# Side-chain preferences of a minibinder against a DUF523 protein

The starting design is a helical minibinder of 70 residues, modelled against a DUF523 domain-containing protein from the TACK group of archaea.

Target sequence: MKIVAVINCVLNQNARAPGAAVFPGMDTKVIDILRKHDVGVLQMPCPEMMCLGLPRSRPEGTSIREVLDTPEGRECCRKLSVFVADQIEEFLKNNFKVLAILGGDVDSPGCAVHLSKENSCKLEKGSGVFMEELYLELSKRNIKIPFRGIRDSDPEKLMEDVNWLDRLLSES

Starting design: RTTDELVDALRADPDSEIARMRVHSRFFEQIRLSQANKRDPEARARAAAERRKPIAVVPQYAQAEKIYLQ

In silico complex, binder last:
Amino acid sequence: MKIVAVINCVLNQNARAPGAAVFPGMDTKVIDILRKHDVGVLQMPCPEMMCLGLPRSRPEGTSIREVLDTPEGRECCRKLSVFVADQIEEFLKNNFKVLAILGGDVDSPGCAVHLSKENSCKLEKGSGVFMEELYLELSKRNIKIPFRGIRDSDPEKLMEDVNWLDRLLSES
Amino acid sequence: RTTDELVDALRADPDSEIARMRVHSRFFEQIRLSQANKRDPEARARAAAERRKPIAVVPQYAQAEKIYLQ
Repeated sequence: MKIVAVINCVLNQNARAPGAAVFPGMDTKVIDILRKHDVGVLQMPCPEMMCLGLPRSRPEGTSIREVLDTPEGRECCRKLSVFVADQIEEFLKNNFKVLAILGGDVDSPGCAVHLSKENSCKLEKGSGVFMEELYLELSKRNIKIPFRGIRDSDPEKLMEDVNWLDRLLSES
Repeated sequence: RTTDELVDALRADPDSEIARMRVHSRFFEQIRLSQANKRDPEARARAAAERRKPIAVVPQYAQAEKIYLQ
């Protein structure tokens, strides 16, 4: 049984800040590939929505990344990452395959994925705050799963990411 | 393509996923540049003027701009 973990807005674009949705509902390009391969979907919470609310309410003059990167924001993201990691670990203990963690576009404050060039299971500094906290929690548990950022605001880059996912799922 | 051309393409075909993605990409490029250049007043003014002029006529992005740059 194959599982892929996805950020909230892959299943529901309305979890993005008001006005920031690319698709009216689901990220259909990603969902179509997951359906093609009969993959179970583990939905991860949106860290910005859960920590700041849907409008991303915060002190004037601060960025979303700055507020998530405070001790309080990091603790909020860490609790979300523990919740996700607990589910991933339970599936792995029961012989399911968790094949990928799908994060967000390169500049997402909570969900950006910046990878090392040689290791798709290792995030570089500067990834989204929630992705960094999730990576740390999985590393603590010795769980290695490839991360991929979904660049759904650029048609050519989205196709690259979808093709990567299609190949991964075909080979698994 | 200029920002005006991307917005015009979306207006001509409002249901086009590709046209929406290209305007969206340009909008977040402008947001990223504004946030990165806030320590440089000349660069910040240039980024803000570019963002306001073309994207502000699309109500969806006017709302998003307010949220990201508050």

The binder rests mainly on its second and fourth helices. Helix 2 spans the target's Ala17–Phe23 loop and a patch around target Pro155 and Leu158. Helix 4 meets the same loop and, with the binder's tail, reaches target Arg58, Gly61 and Ile64. All structures and changes in binding described here are a computer model's predictions, not measurements. Each round makes several replacements in the best design so far, called the reference.

## Round 1

The replacements are Met21→Tyr and Gln30→Leu in helix 2, and Gln63→Leu in helix 4. Met21 lies against target Pro155 and Leu158, Gln63 meets target Pro18, and Gln30 has no lasting contact.

The variant ranks far higher and becomes the reference. Tyr21 keeps methionine's partners, adds target Val22, Asp152 and Asp154, and hydrogen-bonds to the Asp152 backbone. Leu63 stays on Pro18 and Leu30 remains unengaged, while binder Glu17 and Gln60 lose some contacts. A broad ring tipped with a hydroxyl probably suits this partly polar patch, although the leucines may contribute.

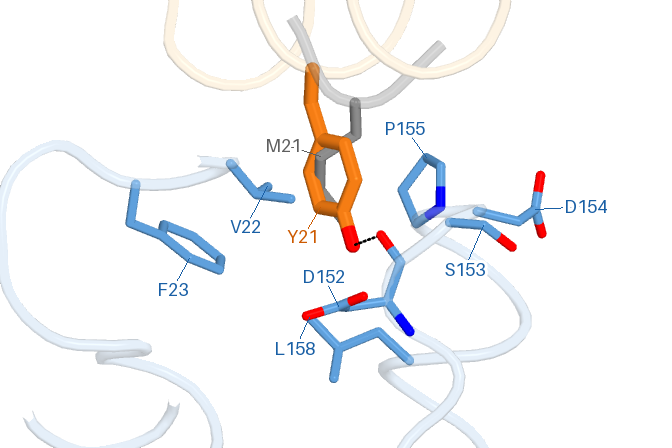
Met21→Tyr beside target Val22, Asp152, Pro155 and Leu158, with the old side chain gray, the new one orange and target residues blue. These views use one predicted model apiece and draw its polar contacts as dashes; the discussion ignores those that don't recur across predictions.

## Round 2

Helix 2 receives Glu17→His, His24→Met and Phe28→Tyr. Glu17 forms a salt bridge with target Lys29, His24 hydrogen-bonds to the target backbone at Ala20 and Ala21, and Phe28 covers Ala20.

This design ranks far lower and cannot be placed reliably on the target. Methionine cannot reproduce histidine's hydrogen bonds, which is one plausible cause.

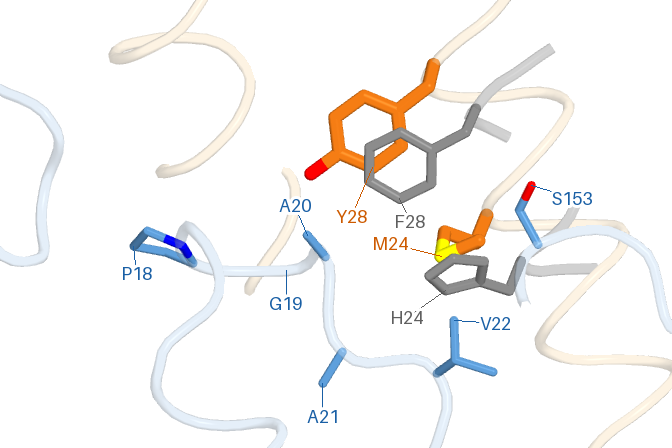
His24→Met and Phe28→Tyr beside target Pro18–Val22 and Ser153.

## Round 3

Ile18→Gln is combined with Gln60→Glu and Tyr68→Trp. On the target, Ile18 touches Pro155, Gln60 grazes Pro18 and Gly19, and Tyr68 rests on Ala17 and Ile64.

The result ranks far below the reference. Gln18 makes no stable contact, and Trp68 keeps Ile64 but trades Ala17 for target Pro109. Disturbed nonpolar packing on both helices may be responsible.

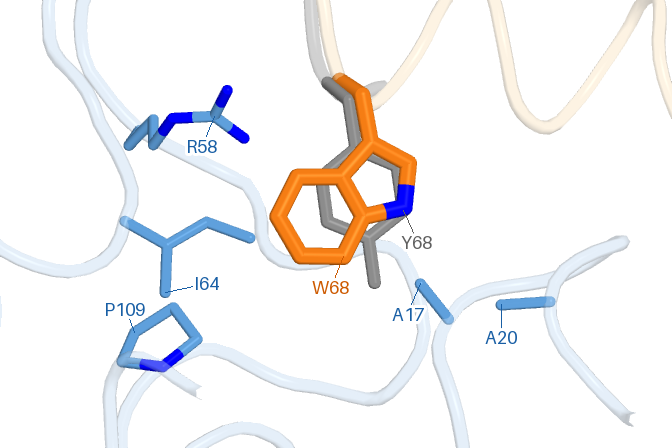
Tyr68→Trp with target Ala17, Ile64 and Pro109.

## Round 4

Next come Arg22→Ala, Gln60→Arg and Gln70→Thr. Arg22 pairs with target Glu156, Gln60 skims target Pro18 and Gly19, and the terminal Gln70 lies along target Arg58, hydrogen-bonding to its backbone.

Together they rank far lower, with no dependable binding geometry. Alanine cannot form the salt bridge, and threonine may be too short to replace glutamine.

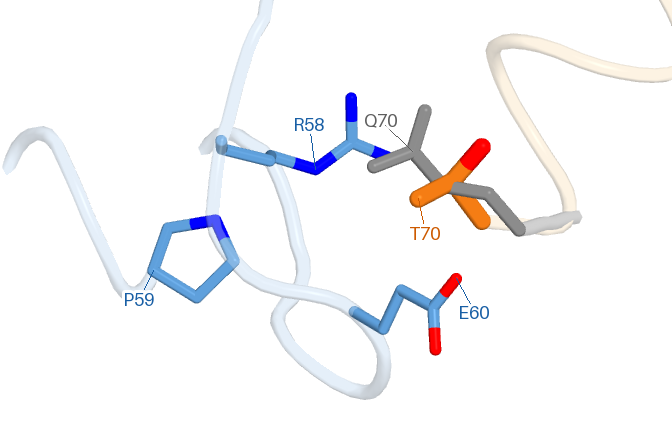
Gln70→Thr beside target Arg58, Pro59 and Glu60.

## Round 5

This round introduces Glu17→Thr, Tyr21→Asp and Tyr61→Phe. Glu17 pairs with target Lys29, Tyr21 covers the patch around target Pro155, and Tyr61 brushes target Gly19.

The variant ranks far lower, and its position is uncertain. Aspartate removes the ring and would bring negative charge near target Asp152 and Asp154, both probably unfavorable changes.

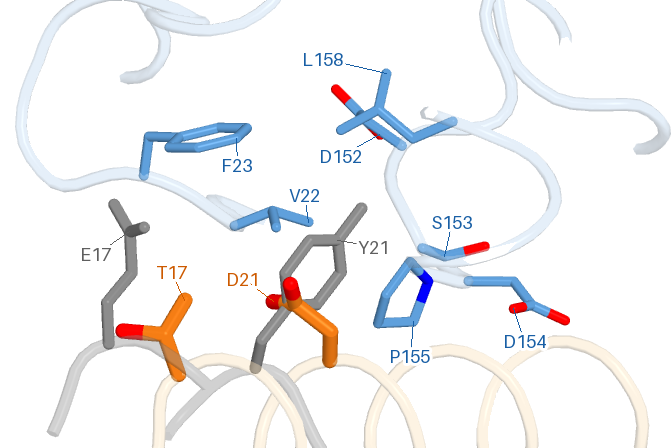
Tyr21→Asp and Glu17→Thr with target Val22, Phe23 and Asp152–Pro155.

## Round 6

Ala9→Gly in helix 1 accompanies Gln60→Glu and Tyr61→Phe in helix 4. Ala9 has no regular target partner, while the other two only graze the loop around target Gly19.

The design ranks higher, and all three replacements pass into the reference. Glu60 settles against Gly19, Phe61 remains marginal and Gly9 stays unengaged. Elsewhere, binder Lys38 gains a hydrogen bond to the backbone of target Gly61. Closer seating may explain the gain, but no single replacement can claim it. Glu60 and Phe61 each appear in an earlier, much lower-ranked variant, showing how companions can obscure a replacement's effect.

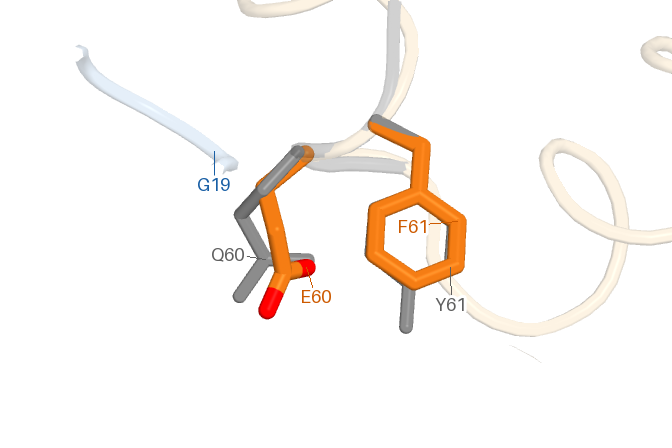
Gln60→Glu and Tyr61→Phe beside target Gly19.

## Round 7

Gly9→Ala, Tyr21→Met and Leu63→Gln restore three starting residues. Gly9 has no stable contact, Tyr21 reaches from target Val22 and Phe23 across to Pro155, and Leu63 meets target Pro18.

The reversion ranks lower. Gln63 still touches Pro18, but Met21 gives up target Val22, Asp154 and the hydrogen bond to Asp152. This supports a role for tyrosine in the first round's gain without isolating it.

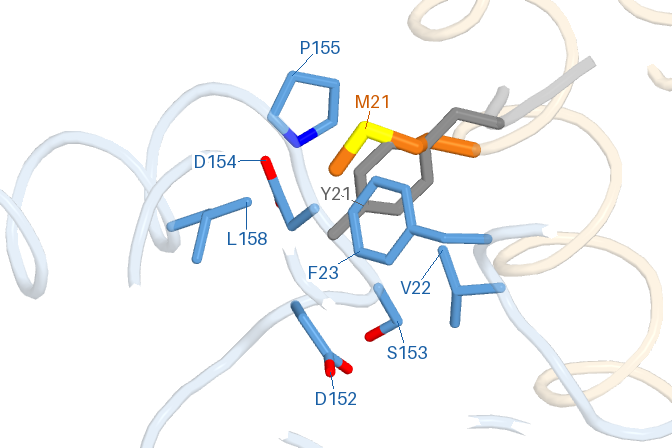
Tyr21→Met among target Val22, Phe23, Asp152 and Pro155.

## Round 8

The replacements are Tyr21→Ser, Glu60→Met and Tyr68→Phe. The outgoing residues contact, respectively, the target's Pro155 patch, its Gly19, and its Ala17 and Ile64.

This combination ranks far lower and yields no trustworthy arrangement of the complex. Serine retains a hydroxyl but probably lacks the reach and surface to stand in for Tyr21.

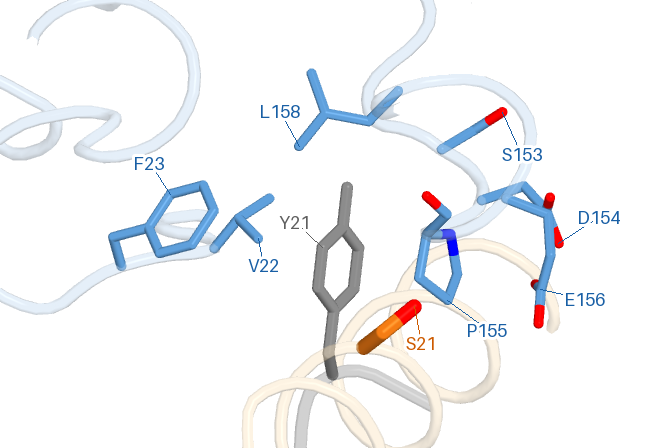
Tyr21→Ser, overlaid on the reference pose, with target Val22, Phe23, Pro155 and Leu158.

## Round 9

Tyr21→His and Arg22→Pro alter neighbors in helix 2, and Gln70→Tyr alters the tail. Tyr21 bonds to target Asp152, Arg22 pairs with target Glu156, and Gln70 holds target Arg58 and Gly61.

The variant ranks far lower, with its placement unresolved. Proline lacks a backbone amide hydrogen and may distort the helix just where the smaller histidine offers less packing surface.

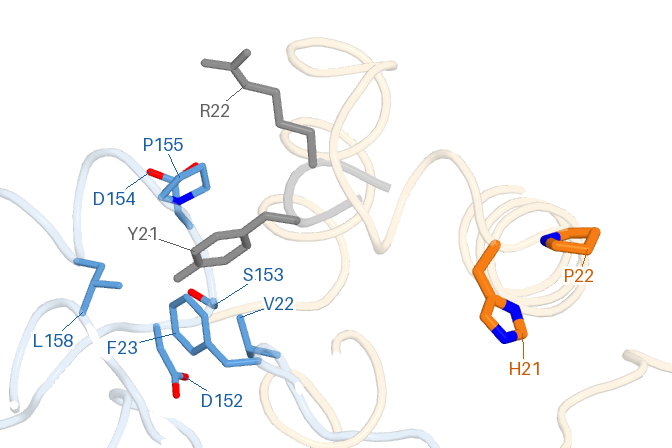
Tyr21→His and Arg22→Pro, overlaid on the reference pose, near target Asp152–Pro155.

## Round 10

Here Ile18→Val joins Tyr21→Met and Glu60→Thr. Ile18 and Tyr21 share target Pro155, and Glu60 lies against target Gly19.

The design ranks far lower. Val18 loses its contact, Met21 retains only target Pro155 and Leu158, and Thr60 scarcely reaches Gly19. Hydrogen bonds to target Gly61 also disappear. The smaller side chains appear to loosen several parts of the interface together.

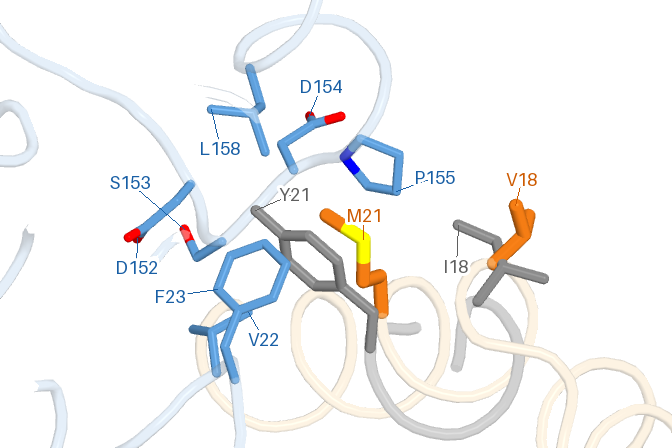
Tyr21→Met and Ile18→Val with target Phe23, Pro155 and Leu158.

## Round 11

Arg22→Tyr, Glu60→Ser and Tyr68→Gln are made together. On the target, Arg22 engages Glu156, Glu60 touches Gly19, and Tyr68 lies across Ala17 and Ile64.

They rank far lower, and no reliable pose emerges. Losing the charge pair and offering a polar amide to nonpolar partners could both contribute.

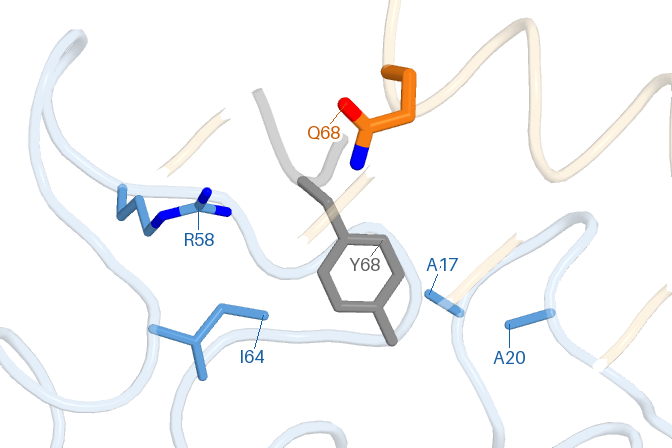
Tyr68→Gln, overlaid on the reference pose, with target Ala17, Arg58 and Ile64.

## Round 12

Helix 2 takes Ile18→Val, Arg22→Asn and Phe28→Trp. The original residues meet target Pro155, Glu156 and Ala20, respectively.

The variant ranks lower. Val18 disengages and Asn22 merely brushes Pro155, whereas Trp28 stays on Ala20. Binder Arg32 gains a salt bridge to target Asp105 and a hydrogen bond to Ser153, but bonds to target Gly61 are lost. The new polar contacts apparently do not offset the losses.

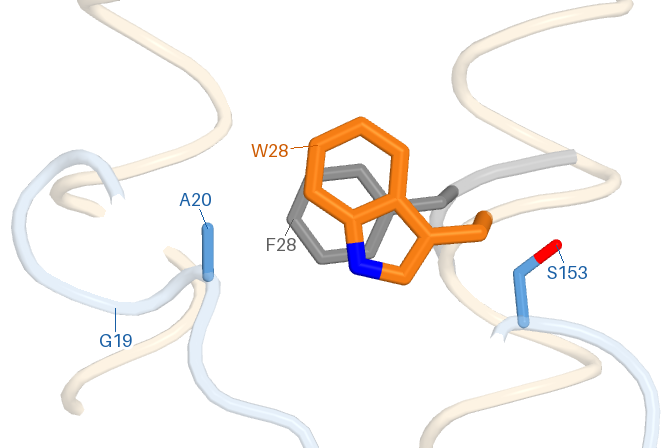
Phe28→Trp beside target Gly19, Ala20 and Ser153.

## Round 13

Phe28→Trp returns, now with Arg20→Tyr and Arg22→Leu. Phe28 covers target Ala20, Arg20 lightly touches target Ala21 and Val22, and Arg22 pairs with target Glu156.

This version ranks far lower and has no well-defined pose. Since Trp28 keeps its contact in round 12, suspicion falls more on Tyr20, Leu22 or the combination.

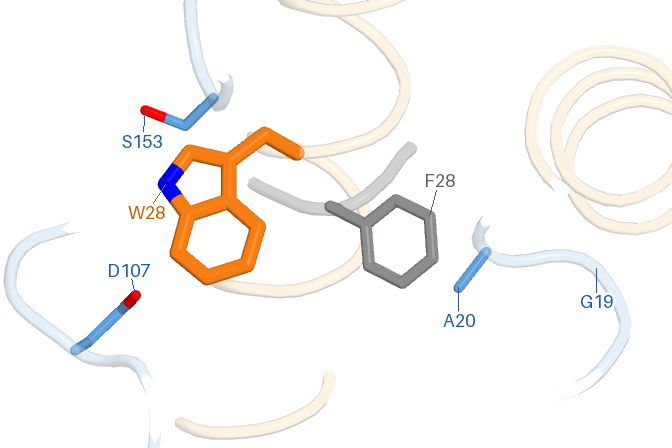
Phe28→Trp, overlaid on the reference pose, with target Ala20, Asp107 and Ser153.

## Round 14

The round combines Ser25→Asn, Ala64→Thr and Tyr68→Glu. Ser25 hydrogen-bonds to the backbone of target Ser153, Ala64 sits against target Pro18 and Gly19, and Tyr68 contacts target Ala17 and Ile64.

The design ranks far lower, and the model cannot settle its position. Larger residues may crowd the close approaches at binder positions 25 and 64, while glutamate is probably a poor substitute for an aromatic ring.

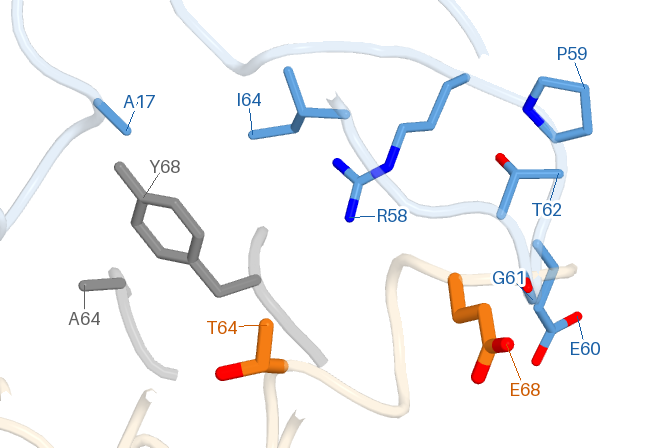
Tyr68→Glu and Ala64→Thr, overlaid on the reference pose, with target Ala17, Arg58 and Ile64.

## Round 15

Tyr21→Met is now paired with Ala43→Arg and Pro54→Ala. Tyr21 spans the target's Pro155 patch, whereas the other two, in helix 3, have no persistent target contact.

The variant ranks lower. Met21 touches target Phe23, Ser153 and Pro155 but makes no bond to Asp152, and binder His24 loses its bond to target Ala21. Arg43 and Ala54 remain unengaged, so this is the most direct evidence for tyrosine, although effects through helix 3 cannot be excluded.

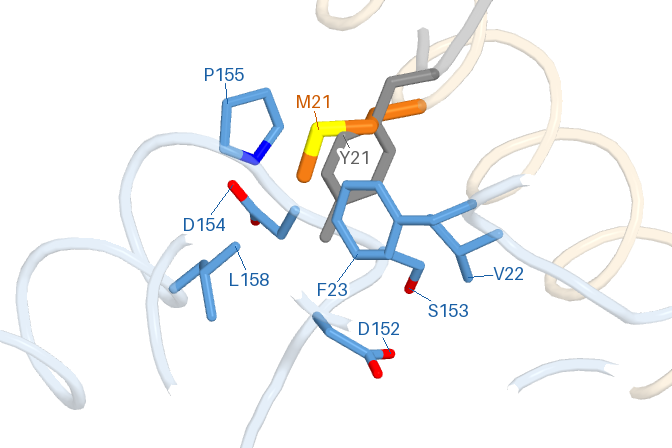
Tyr21→Met with target Phe23, Asp152, Ser153 and Pro155.

## Round 16

The next set is His24→Trp, Tyr68→Met and Gln70→Asp. His24 bonds to the target backbone at Ala20 and Ala21, Tyr68 rests on target Ala17 and Ile64, and Gln70 holds target Arg58 and Gly61.

It ranks far lower, without a credible docked arrangement. Tryptophan may be too bulky to reproduce histidine's bonding, though the other replacements could matter as much.

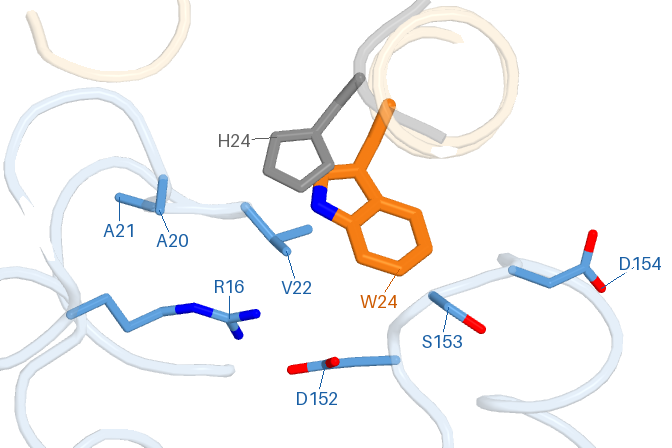
His24→Trp, overlaid on the reference pose, near target Ala20–Val22 and Asp152–Asp154.

## Round 17

Ile18→Gln accompanies Tyr21→Trp and Ile67→Trp. Ile18 and Tyr21 meet target Pro155, while Ile67 nestles against target Ala17, Pro18 and Pro55.

The design ranks far lower. Trp21 keeps the hydrogen bond to target Asp152 but no longer packs against it or Asp154, and Trp67 adds target Leu54. Gln18 disengages, binder Arg22 loses its salt bridge, and binder His24 and Gln70 lose hydrogen bonds. The larger rings may be accommodated at the expense of surrounding contacts.

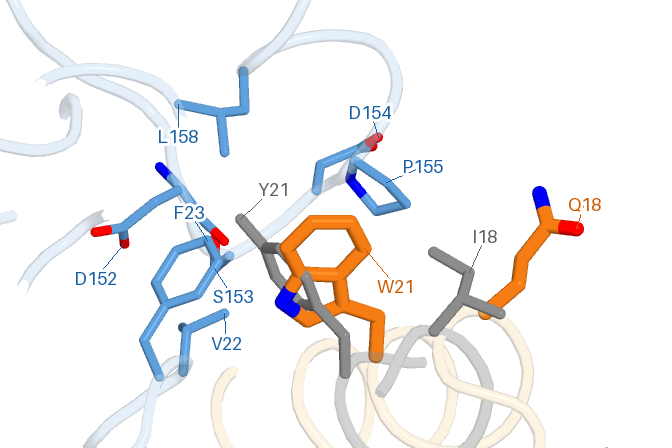
Tyr21→Trp and Ile18→Gln with target Val22, Phe23, Asp152 and Pro155.

## Round 18

The replacements are Phe28→His, Glu60→Lys and Phe61→Met. Phe28 lies on target Ala20, and Glu60 contacts target Gly19, which Phe61 only skims.

The variant ranks far lower, with an uncertain pose. A more polar ring may suit Ala20 less well. The charge reversal could also matter, but the contacts of Glu60 do not explain why it would.

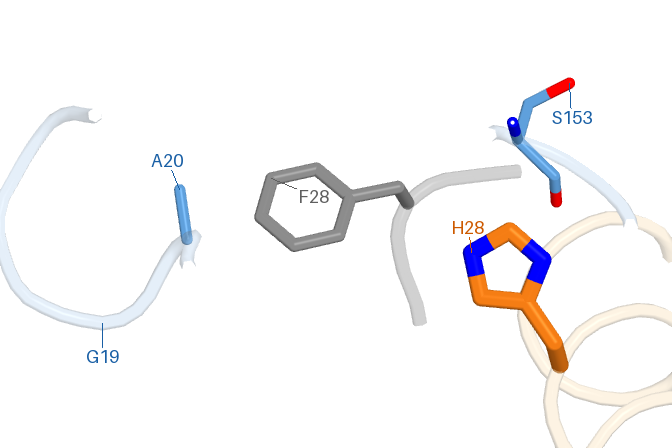
Phe28→His, overlaid on the reference pose, with target Gly19, Ala20 and Ser153.

## The resulting design and the target's preferences

The best design is the reference set in round 6, which carries Ala9→Gly, Met21→Tyr, Gln30→Leu, Gln60→Glu, Tyr61→Phe and Gln63→Leu. It ranks far higher than the start, and its interface is predicted with confidence.

Final design: RTTDELVDGLRADPDSEIARYRVHSRFFELIRLSQANKRDPEARARAAAERRKPIAVVPEFALAEKIYLQ

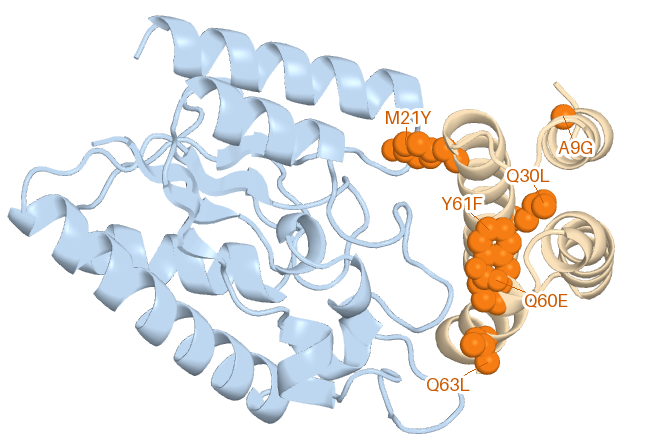
The final complex, with the target pale blue, the binder pale orange and side chains that differ from the start as orange spheres.

This site consists largely of loops, and the predictions favor a binder that combines nonpolar packing with hydrogen bonds to their exposed backbone. The best-supported choice is tyrosine at binder position 21, covering target Val22, Phe23, Pro155 and Leu158 while bonding to Asp152. Around it, the favored helix 2 has nonpolar Ile18 and Phe28, hydrogen-bonding His24 and Ser25, and positive Arg22 and Arg32 facing target Glu156 and Asp107.

On helix 4, the favored design sets Glu60 and a small Ala64 against target Gly19, with Leu63, Ile67 and aromatic Tyr68 covering the target's Ala17, Pro18, Pro55 and Ile64. Binder Gln70 and Lys38 add hydrogen bonds to the target backbone at Arg58 and Gly61.

The predictions disfavor variants that shrink or enlarge Tyr21, shorten Ile18 or make it polar, replace Arg22, His24 or Tyr68, or put positive charge at binder position 60. Because every replacement is tested alongside others, these preferences remain inferences about predicted binding.